A single proline stands out in this binding site, a rigid ring at the head of a helix, with an aspartate beside it and a stretch of hydrophobic surface beyond. It belongs to our target, the ParE toxin of a type II toxin-antitoxin system, parDE, from an unclassified Butyrivibrio.

Here is the target: MNVFEVKATTQAEEQIREIAYHISVTLQAPDAAAAMLDDLDEAFETISKNPERQFLVEEEPWHSEGVRKIKVKNYLVYFWIDIEHAAVQVTGVCYAKRDQKKFLSKMDLH

And here is our starting minibinder, 72 residues long: PPPAADDDNYDYTEFTRERLRFIFIAILKEALEEVLRRRAAAGEDDDEDDEEEEELIQLAERILELIAKLAA

Predicted complex (target, then binder):
């Protein structure tokens, strides 16, 4: 069984920071922010072990570029598989109810 | 915009469980600082609602507990 190293773009990391800050400060729900950590850890463990089982994004050009998504509770994690380096590159993290087309249009893959 | 998928010397951040923990501790510390700032503003000599200040104190205490839990 292959285990892929999980890596993230600067943009994806900033998205996590922005969401966690918003939940903690604006929504005044820091327990939900801490739960987000557990949710992301679960998603990252899943894509580390079985990244190829996650659905490809349907919209082009992300579909042709091999961008995949995994939903964990309230969040979507976008990533692609870097087989050459045995890594999963996380490129976006967003709330699952968000307009996904708009989110994807701003997403960096690097 | 089309993604660049080659390995032209790119520098992705390793996203380990420890990295996530560090990120969330840092964000909760930022949140704590903001909550404490709001508490100080609410407690000054304007006749604003003491319940707002008390709610902010409870929020700060909870954030601090979560930081400690994540750091353990």
């Amino acid at each position: 069984m292959n285990v892929f190293e999980v890596k993230a773009t600067t943009q994806a990391e900033e998205q996590i920071r922005e969401i966690a800050y918003h939940i903690s400060v604006t929504l005044q729900a820091p327990d939900a922010a801490a739960a987000m950590l557990d949710d992301l850890d679960e998603a990252f463990e899943t894509i580390s072990k079985n990244p190829e089982r996650q659905f490809l994004v349907e919209e082009e050009p992300w579909h042709s570029e091999g961008v995949r998504k995994i939903k964990v509770k309230n969040y979507l994690v976008y990533f692609w598989i870097d087989i050459e380096h045995a890594a999963v590159q996380v490129t976006g993290v967003c709330y699952a109810k968000r307009d996904q087309k708009k989110f994807l249009s701003k997403m960096d893959l690097h | 915009p089309p993604p660049a998928a080659d390995d032209d010397n790119y520098d992705y951040t390793e996203f380990t469980r420890e990295r996530l923990r560090f990120i969330f501790i840092a964000i909760l510390k930022e949140a704590l600082e903001e909550v404490l700032r709001r508490r100080a503003a609410a407690g000054e000599d304007d006749d604003e609602d003491d319940e707002e200040e008390e709610e902010l104190i409870q929020l700060a205490e909870r954030i601090l507990e979560l930081i400690a839990k994540l750091a353990a």

Every structure and outcome here comes from comparing computed models, and nothing is measured.

Let's walk along the binder. Phe15, in a loop, pairs its backbone with target Val6. From the first helix, Leu20 and Phe24 cover the hydrophobic surface around target Leu37 and Leu40, while Arg17 and Arg19 form salt bridges with target Asp41 and Glu13. The second helix gathers around that proline, target Pro30, and its neighbour Asp31. Each step starts from the best design so far, which we call the parent, and only an improvement replaces it.

## Step 1: Positions 5, 20 and 59

Should A5M, L20E and L59Q be made, predicted recognition of the target deteriorates sharply. In the parent, Leu20 lies against target Leu37, Leu40, Asp41 and Phe44, Leu59 meets target Gln28 and Pro30, and Ala5 has no lasting partner. The variant cannot be placed reliably. A glutamate among hydrophobic residues and beside an aspartate is a likely culprit, though the swaps are not separated.

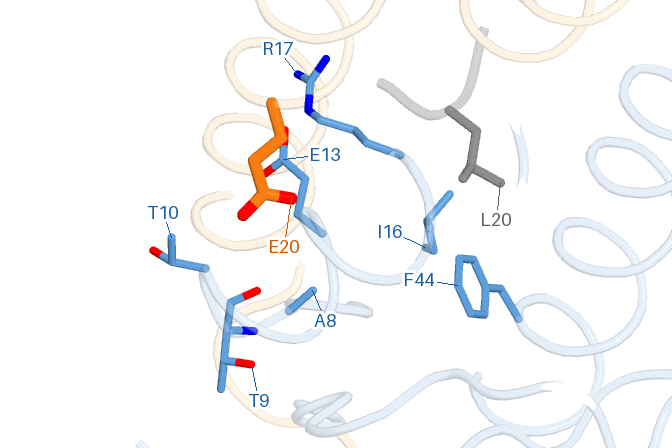
L20E, with the variant laid onto the parent's pose, showing the old side chain in gray, the new in orange and target residues including Glu13, Ile16 and Phe44 in blue. Only one of the repeated predictions is pictured each time, with dashes for its possible hydrogen bonds; the description keeps to bonds found in a majority of the models.

## Step 2: Positions 24 and 34

Under F24H and E34I, the modelled interface becomes much weaker. Binder Phe24 spans target Ile16, Ala20, Ala33, Met36, Leu37 and Leu40, whereas histidine reaches only Ala34 and Leu37. Binder Leu20 also loses target Leu40. Position 34 grazes target Tyr21 and Val25 either way, so suspicion falls on the smaller, more polar ring. A new salt bridge from binder Arg17 to target Glu45 does not rescue it.

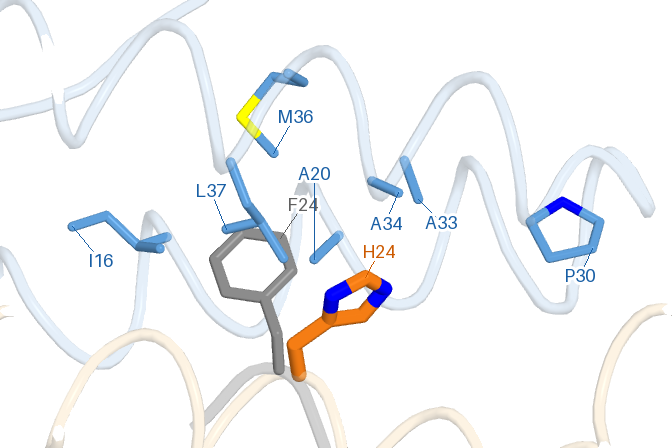
F24H, with target Ile16, Ala20, Ala34 and Leu37.

## Step 3: Positions 4 and 5

As for A4V and A5S, predicted binding is essentially unaffected. Both sit in the binder's opening loop, with no persistent target contact before or after. Binder Tyr12 loses target Trp80 at no evident cost. The starting design remains the parent.

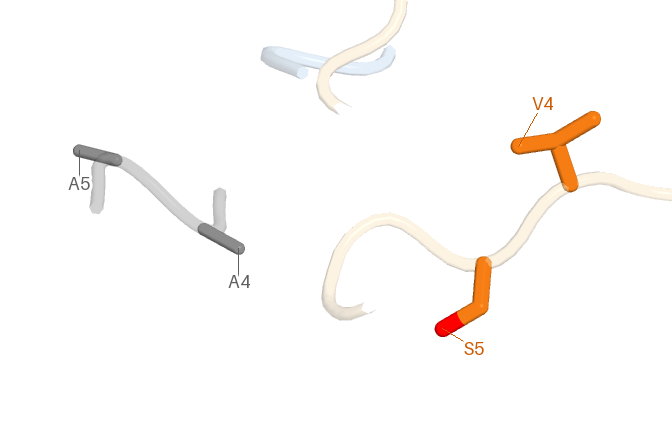
A4V and A5S, with the old binder laid onto the new pose and no target residue near enough to draw.

## Step 4: Positions 20 and 24

Due to L20Y and F24V, the computed interaction is badly undermined, leaving no trustworthy arrangement. Both original side chains rest on target Leu37 and Leu40. Tyrosine adds bulk and a hydroxyl, while valine gives up the ring's reach. Volume added at one position apparently cannot replace volume removed at the other.

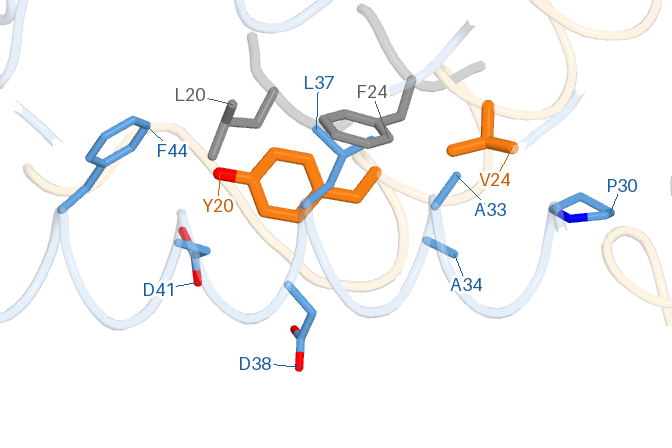
F24V and L20Y, with target Ala33, Leu37, Asp41 and Phe44.

## Step 5: Positions 1, 4 and 20

If P1S, A4Y and L20E are introduced, binding is expected to weaken greatly. The binder's placement becomes uncertain. Its Pro1 and Ala4 have no stable contacts to lose, and L20E is shared with step 1, which strengthens the inference that the surface around target Leu37 and Phe44 rejects a carboxylate.

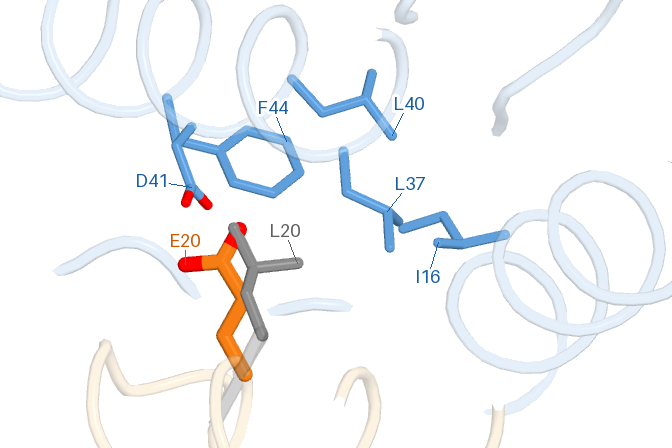
L20E, with target Leu37, Leu40, Asp41 and Phe44.

## Step 6: Positions 5 and 31

Following A5R and A31L, predicted affinity falls far below the parent's. Binder Ala31, on the first helix, just brushes target Tyr21, Ser24 and Val25, while Ala5 holds on to nothing. Perhaps leucine needs more room than this spot offers, but without a dependable model of the variant, the contacts cannot settle it.

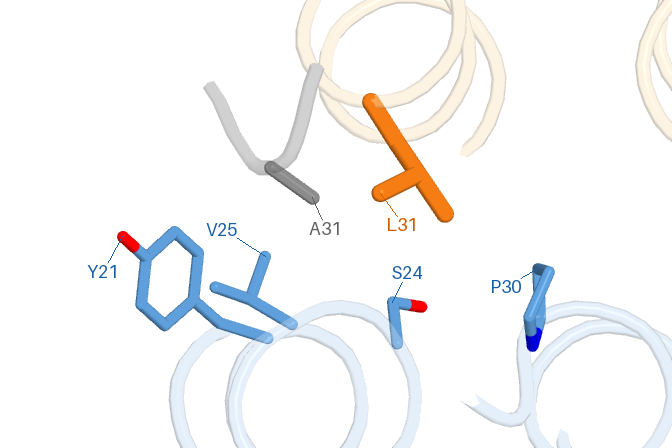
A31L, with target Tyr21, Ser24, Val25 and Pro30.

## Step 7: Positions 23 and 55

Should I23M and E55Q be made, predicted recognition improves. On the first helix, Ile23 touches target Glu13 and Arg17. Methionine keeps Glu13 and trades the arginine for target Ile16, so its flexible, unbranched chain may reach hydrophobic surface more easily. Position 55, on the second helix, has no regular partner either way, but it does shed a charge, and we cannot divide the credit. Binder Tyr12 again loses target Trp80. Both swaps go into the new parent.

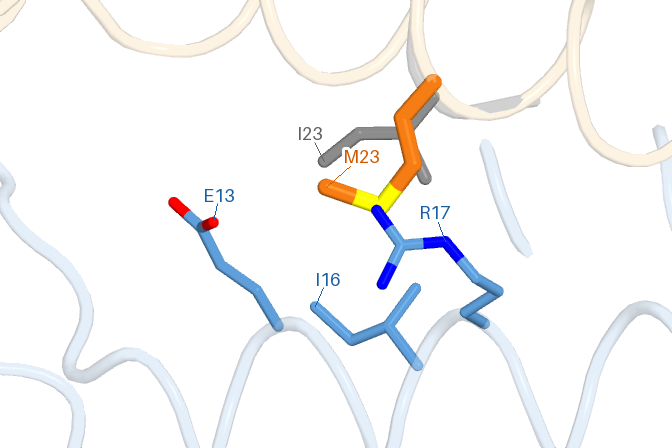
I23M, with target Glu13, Ile16 and Arg17.

## Step 8: Positions 28 and 62

Under L28V and R62Q, the computed interface becomes far weaker, with no convincing fit. In the parent, Leu28 skims target Ser24, and Arg62 forms a salt bridge with target Asp31. Neutral glutamine cannot keep that bridge, and valine is less comfortable in a helix than leucine. Either could contribute.

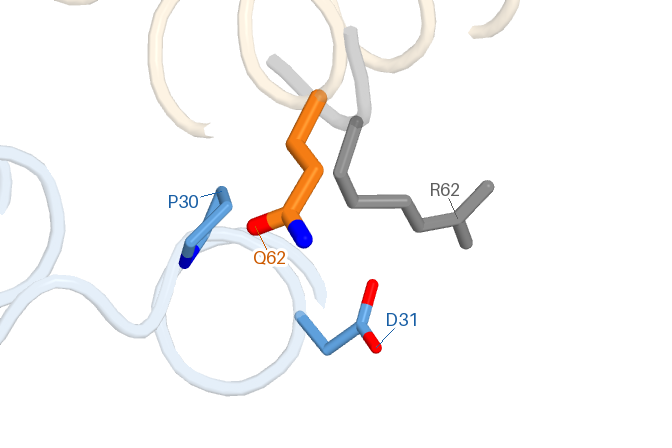
R62Q, with target Pro30 and Asp31.

## Step 9: Positions 11, 19 and 34

When it comes to D11N, R19V and E34M, predicted binding suffers heavily. Binder Asp11 has no consistent partner, and Glu34 only grazes target Tyr21 and Val25. The clearest loss is binder Arg19's salt bridge to target Glu13, which valine cannot make. That remains an inference, since the variant has no reliable placement.

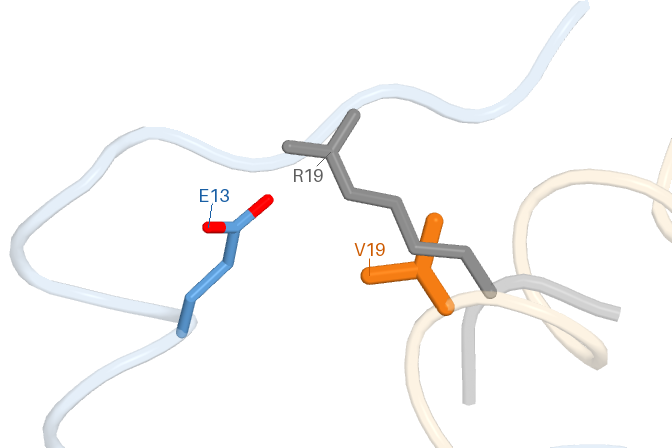
R19V, with target Glu13.

## Step 10: Positions 17, 27 and 34

Due to R17E, I27V and E34I, the modelled interaction is severely undermined, and its geometry is unresolved. In this parent, binder Arg17 bridges to target Asp41 and Glu45, so glutamate would face like charges. That seems a likelier cause than trimming Ile27 beside target Ala20 and Tyr21, or replacing the lightly engaged Glu34.

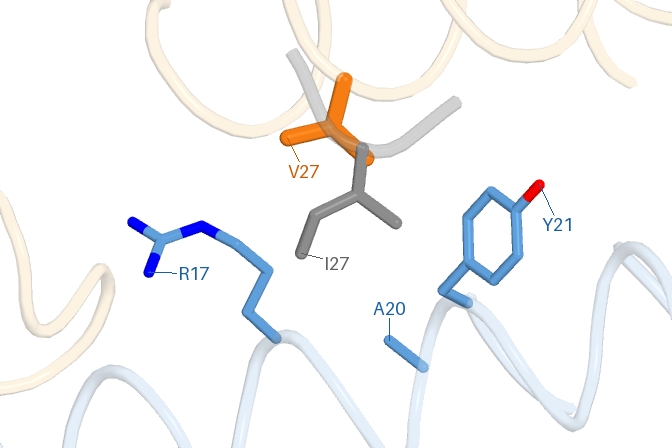
I27V, with the variant laid onto the parent's pose beside target Arg17, Ala20 and Tyr21.

## Step 11: Positions 20, 21 and 24

If L20E, R21Y and F24Y go into the binder, predicted binding weakens drastically. No credible complex emerges. Binder Arg21 only brushes target Leu37, but Leu20 and Phe24 cover the hydrophobic surface, where a carboxylate and a hydroxyl would probably be costly to bury. With L20E present, we cannot judge either tyrosine separately.

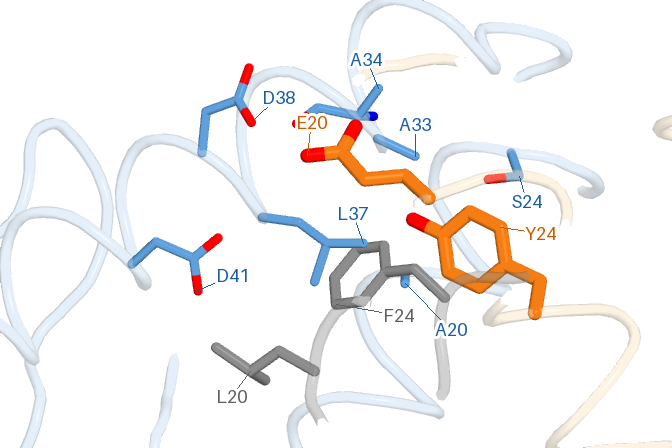
F24Y and L20E, with target Ala20, Ala33, Leu37 and Asp41.

## Step 12: Positions 27 and 62

After I27L and R62H, computed affinity decreases steeply relative to the parent. Leucine keeps isoleucine's partners, target Arg17, Ala20 and Tyr21. Histidine still meets target Asp31, but with a hydrogen bond in place of the salt bridge, and binder Leu66 loses its contact with that aspartate. A looser hold there may contribute, though such modest changes hardly explain so large a drop.

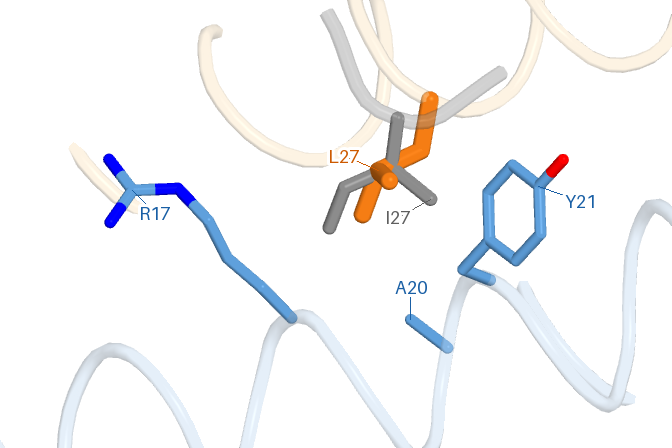
I27L, with target Arg17, Ala20 and Tyr21.

## Step 13: Positions 11 and 62

Should D11Q and R62E be made, predicted recognition deteriorates. Position 11 stays disengaged. Binder Glu62, plausibly repelled by target Asp31, is left skimming target Pro30. Binder Leu66 also loses the aspartate, while Ala31 gains contact with target Tyr21. Notice that this charge reversal fares less badly than steps 8 and 12, so charge at position 62 cannot be their whole story.

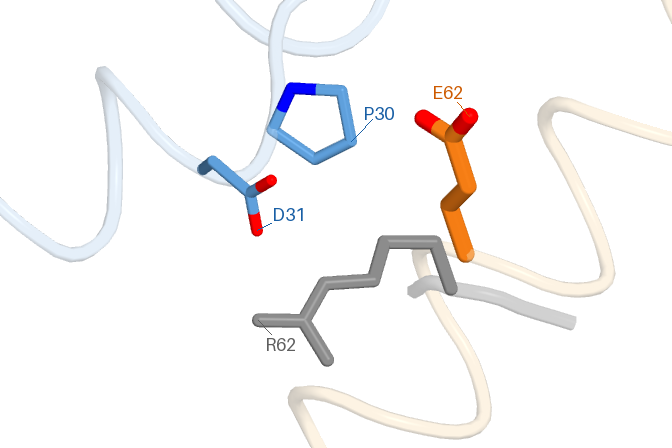
R62E, with target Pro30 and Asp31.

## Step 14: Positions 17, 21 and 34

Under R17G, R21F and E34D, the predicted interface becomes much weaker and too uncertain to inspect. Binder Arg21 and Glu34 make only glancing contacts in the parent. Glycine at 17 gives up the salt bridges to target Asp41 and Glu45 and may loosen the first helix. Together with step 10, this suggests that the arginine matters.

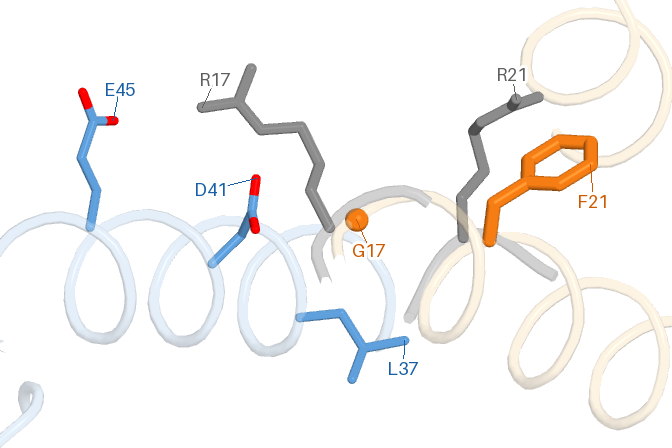
R17G and R21F, with target Leu37, Asp41 and Glu45.

## Step 15: Positions 27 and 66

On the matter of I27V and L66R, modelled binding is about the same. Valine retains target Arg17, Ala20 and Tyr21. Binder Arg66 keeps leucine's contacts with target Pro30, Asp31 and Ala34 and takes over the salt bridge to Asp31, while binder Arg62 turns to hydrogen bond with the backbone of target Gln28. The bridge simply changes hands, which may explain the even result. Neither swap is carried forward from here.

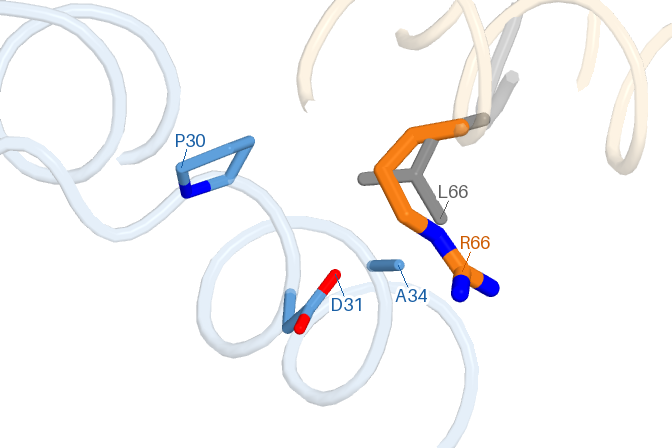
L66R, with target Pro30, Asp31 and Ala34.

## Step 16: Positions 28 and 62 again

Due to L28T and R62F, the computed interaction is greatly undermined. Position 28 still skims target Ser24, but Phe62 leaves target Asp31 for Ser24, Pro30 and Ala33, and the binder shifts. Its Phe24 loses target Ile16 and Leu40, and its Glu30 loses target Tyr21. The new ring's contacts seem to come at the expense of the central fit.

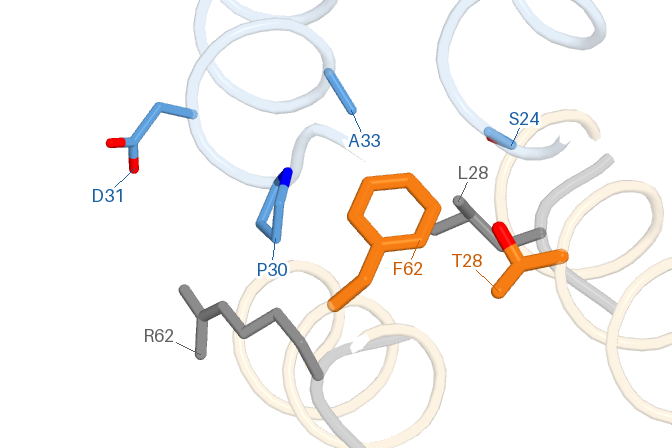
R62F and L28T, with target Ser24, Pro30, Asp31 and Ala33.

## Step 17: Positions 3, 27 and 63

If P3N, I27V and I63L are introduced, binding is predicted to improve. Position 3 remains without a partner, Val27 keeps target Arg17, Ala20 and Tyr21, and Leu63 rests on target Pro30 as isoleucine does. Binder Arg62 now touches that proline too. Leucine may seat the second helix better, but the contacts change little and no swap is isolated. All three join the parent.

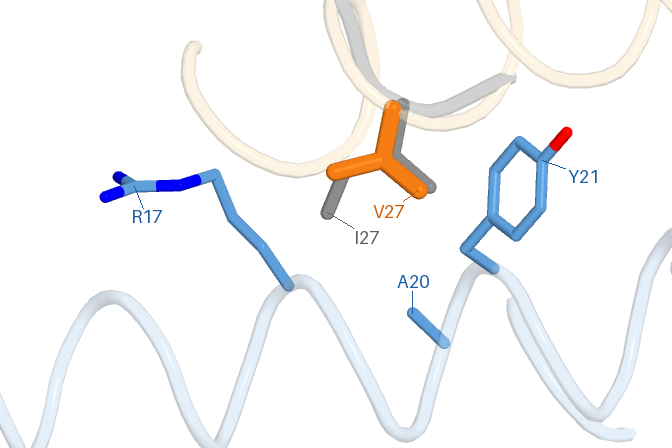
I27V, with target Arg17, Ala20 and Tyr21.

## Step 18: Positions 34, 59 and 63

Following E34L, L59F and L63F, expected affinity drops far below the new parent's. Position 34 stays against target Val25. Both rings reach target Pro30, but position 59 loses target Gln28 and the binder moves. Its Ala31 gains target Ser24, while Val27 loses target Arg17 and Leu66 loses target Asp31. Paired aromatic rings may be too bulky around the proline.

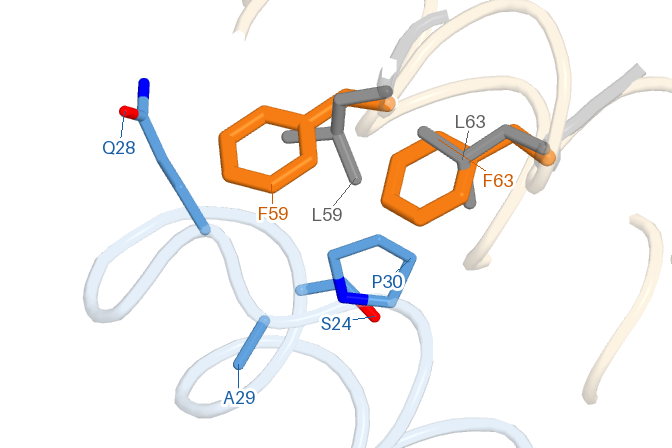
L59F and L63F, with the old binder laid onto the new pose beside target Ser24, Gln28, Ala29 and Pro30.

## Step 19: Positions 15, 24 and 28

Should F15A, F24K and L28M be made, predicted recognition deteriorates severely, and no dependable complex remains. Binder Phe15 nestles among target Val6, Lys7, Ala8, Glu13, Ile16 and Phe44. Alanine could keep the backbone hydrogen bond but cannot fill that space, and lysine at 24 brings charge to hydrophobic surface. Both probably outweigh the change at Leu28, which only grazes target Ser24 and Ala33. The parent stands.

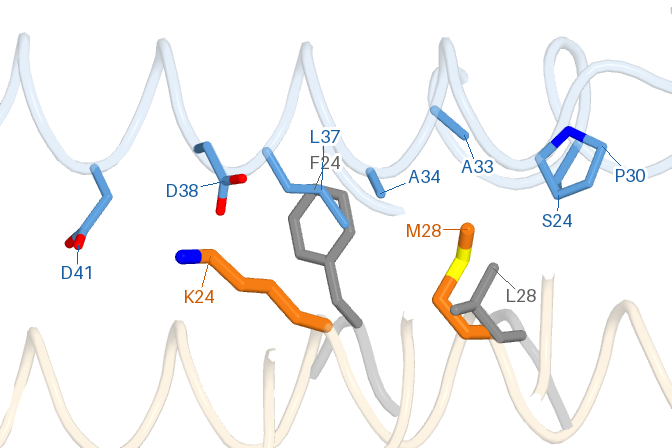
F24K and L28M, with target Ser24, Ala33, Leu37 and Asp41.

## What this target wants

The best design overall comes from step 17 and carries P3N, I23M, I27V, E55Q and I63L. It is predicted to bind better than the start, with a confidently modelled interface.

Here is its sequence: PPNAADDDNYDYTEFTRERLRFMFIAVLKEALEEVLRRRAAAGEDDDEDDEEEEQLIQLAERLLELIAKLAA

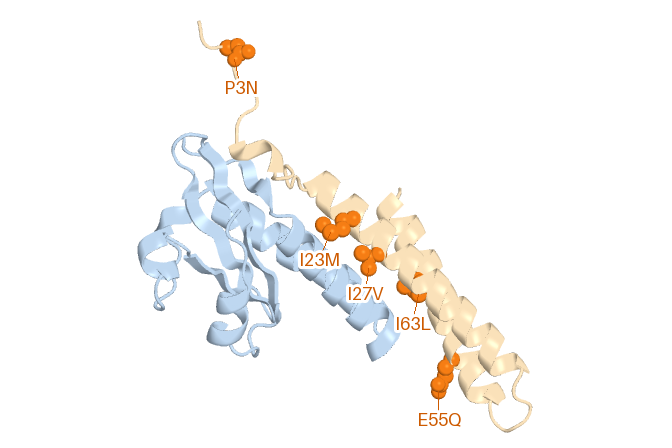
The whole final complex, with the target in pale blue, the binder in pale orange and side chains that differ from the start as orange spheres.

The predictions favor a hydrophobic centre on the binder: Phe15 beside the target's strand, and Leu20 and Phe24 over target Leu37 and Leu40. Next to these, they favor a flexible methionine at 23, reaching target Ile16, and valine or isoleucine at 27, against target Ala20 and Tyr21.

Around the rim, they favor positive charges, with binder Arg17, Arg19 and Arg62 facing target Asp41, Glu13 and Asp31 respectively. Target Pro30 suits medium-sized aliphatic neighbours, here the binder's leucines at 59, 63 and 66, although arginine is tolerated at 66.

Because the swaps always come in groups, the warnings are inferences. The models argue against charging the hydrophobic centre, shrinking its rings, removing the rim's salt bridges, enlarging binder Ala31, and crowding the target's proline with aromatic side chains.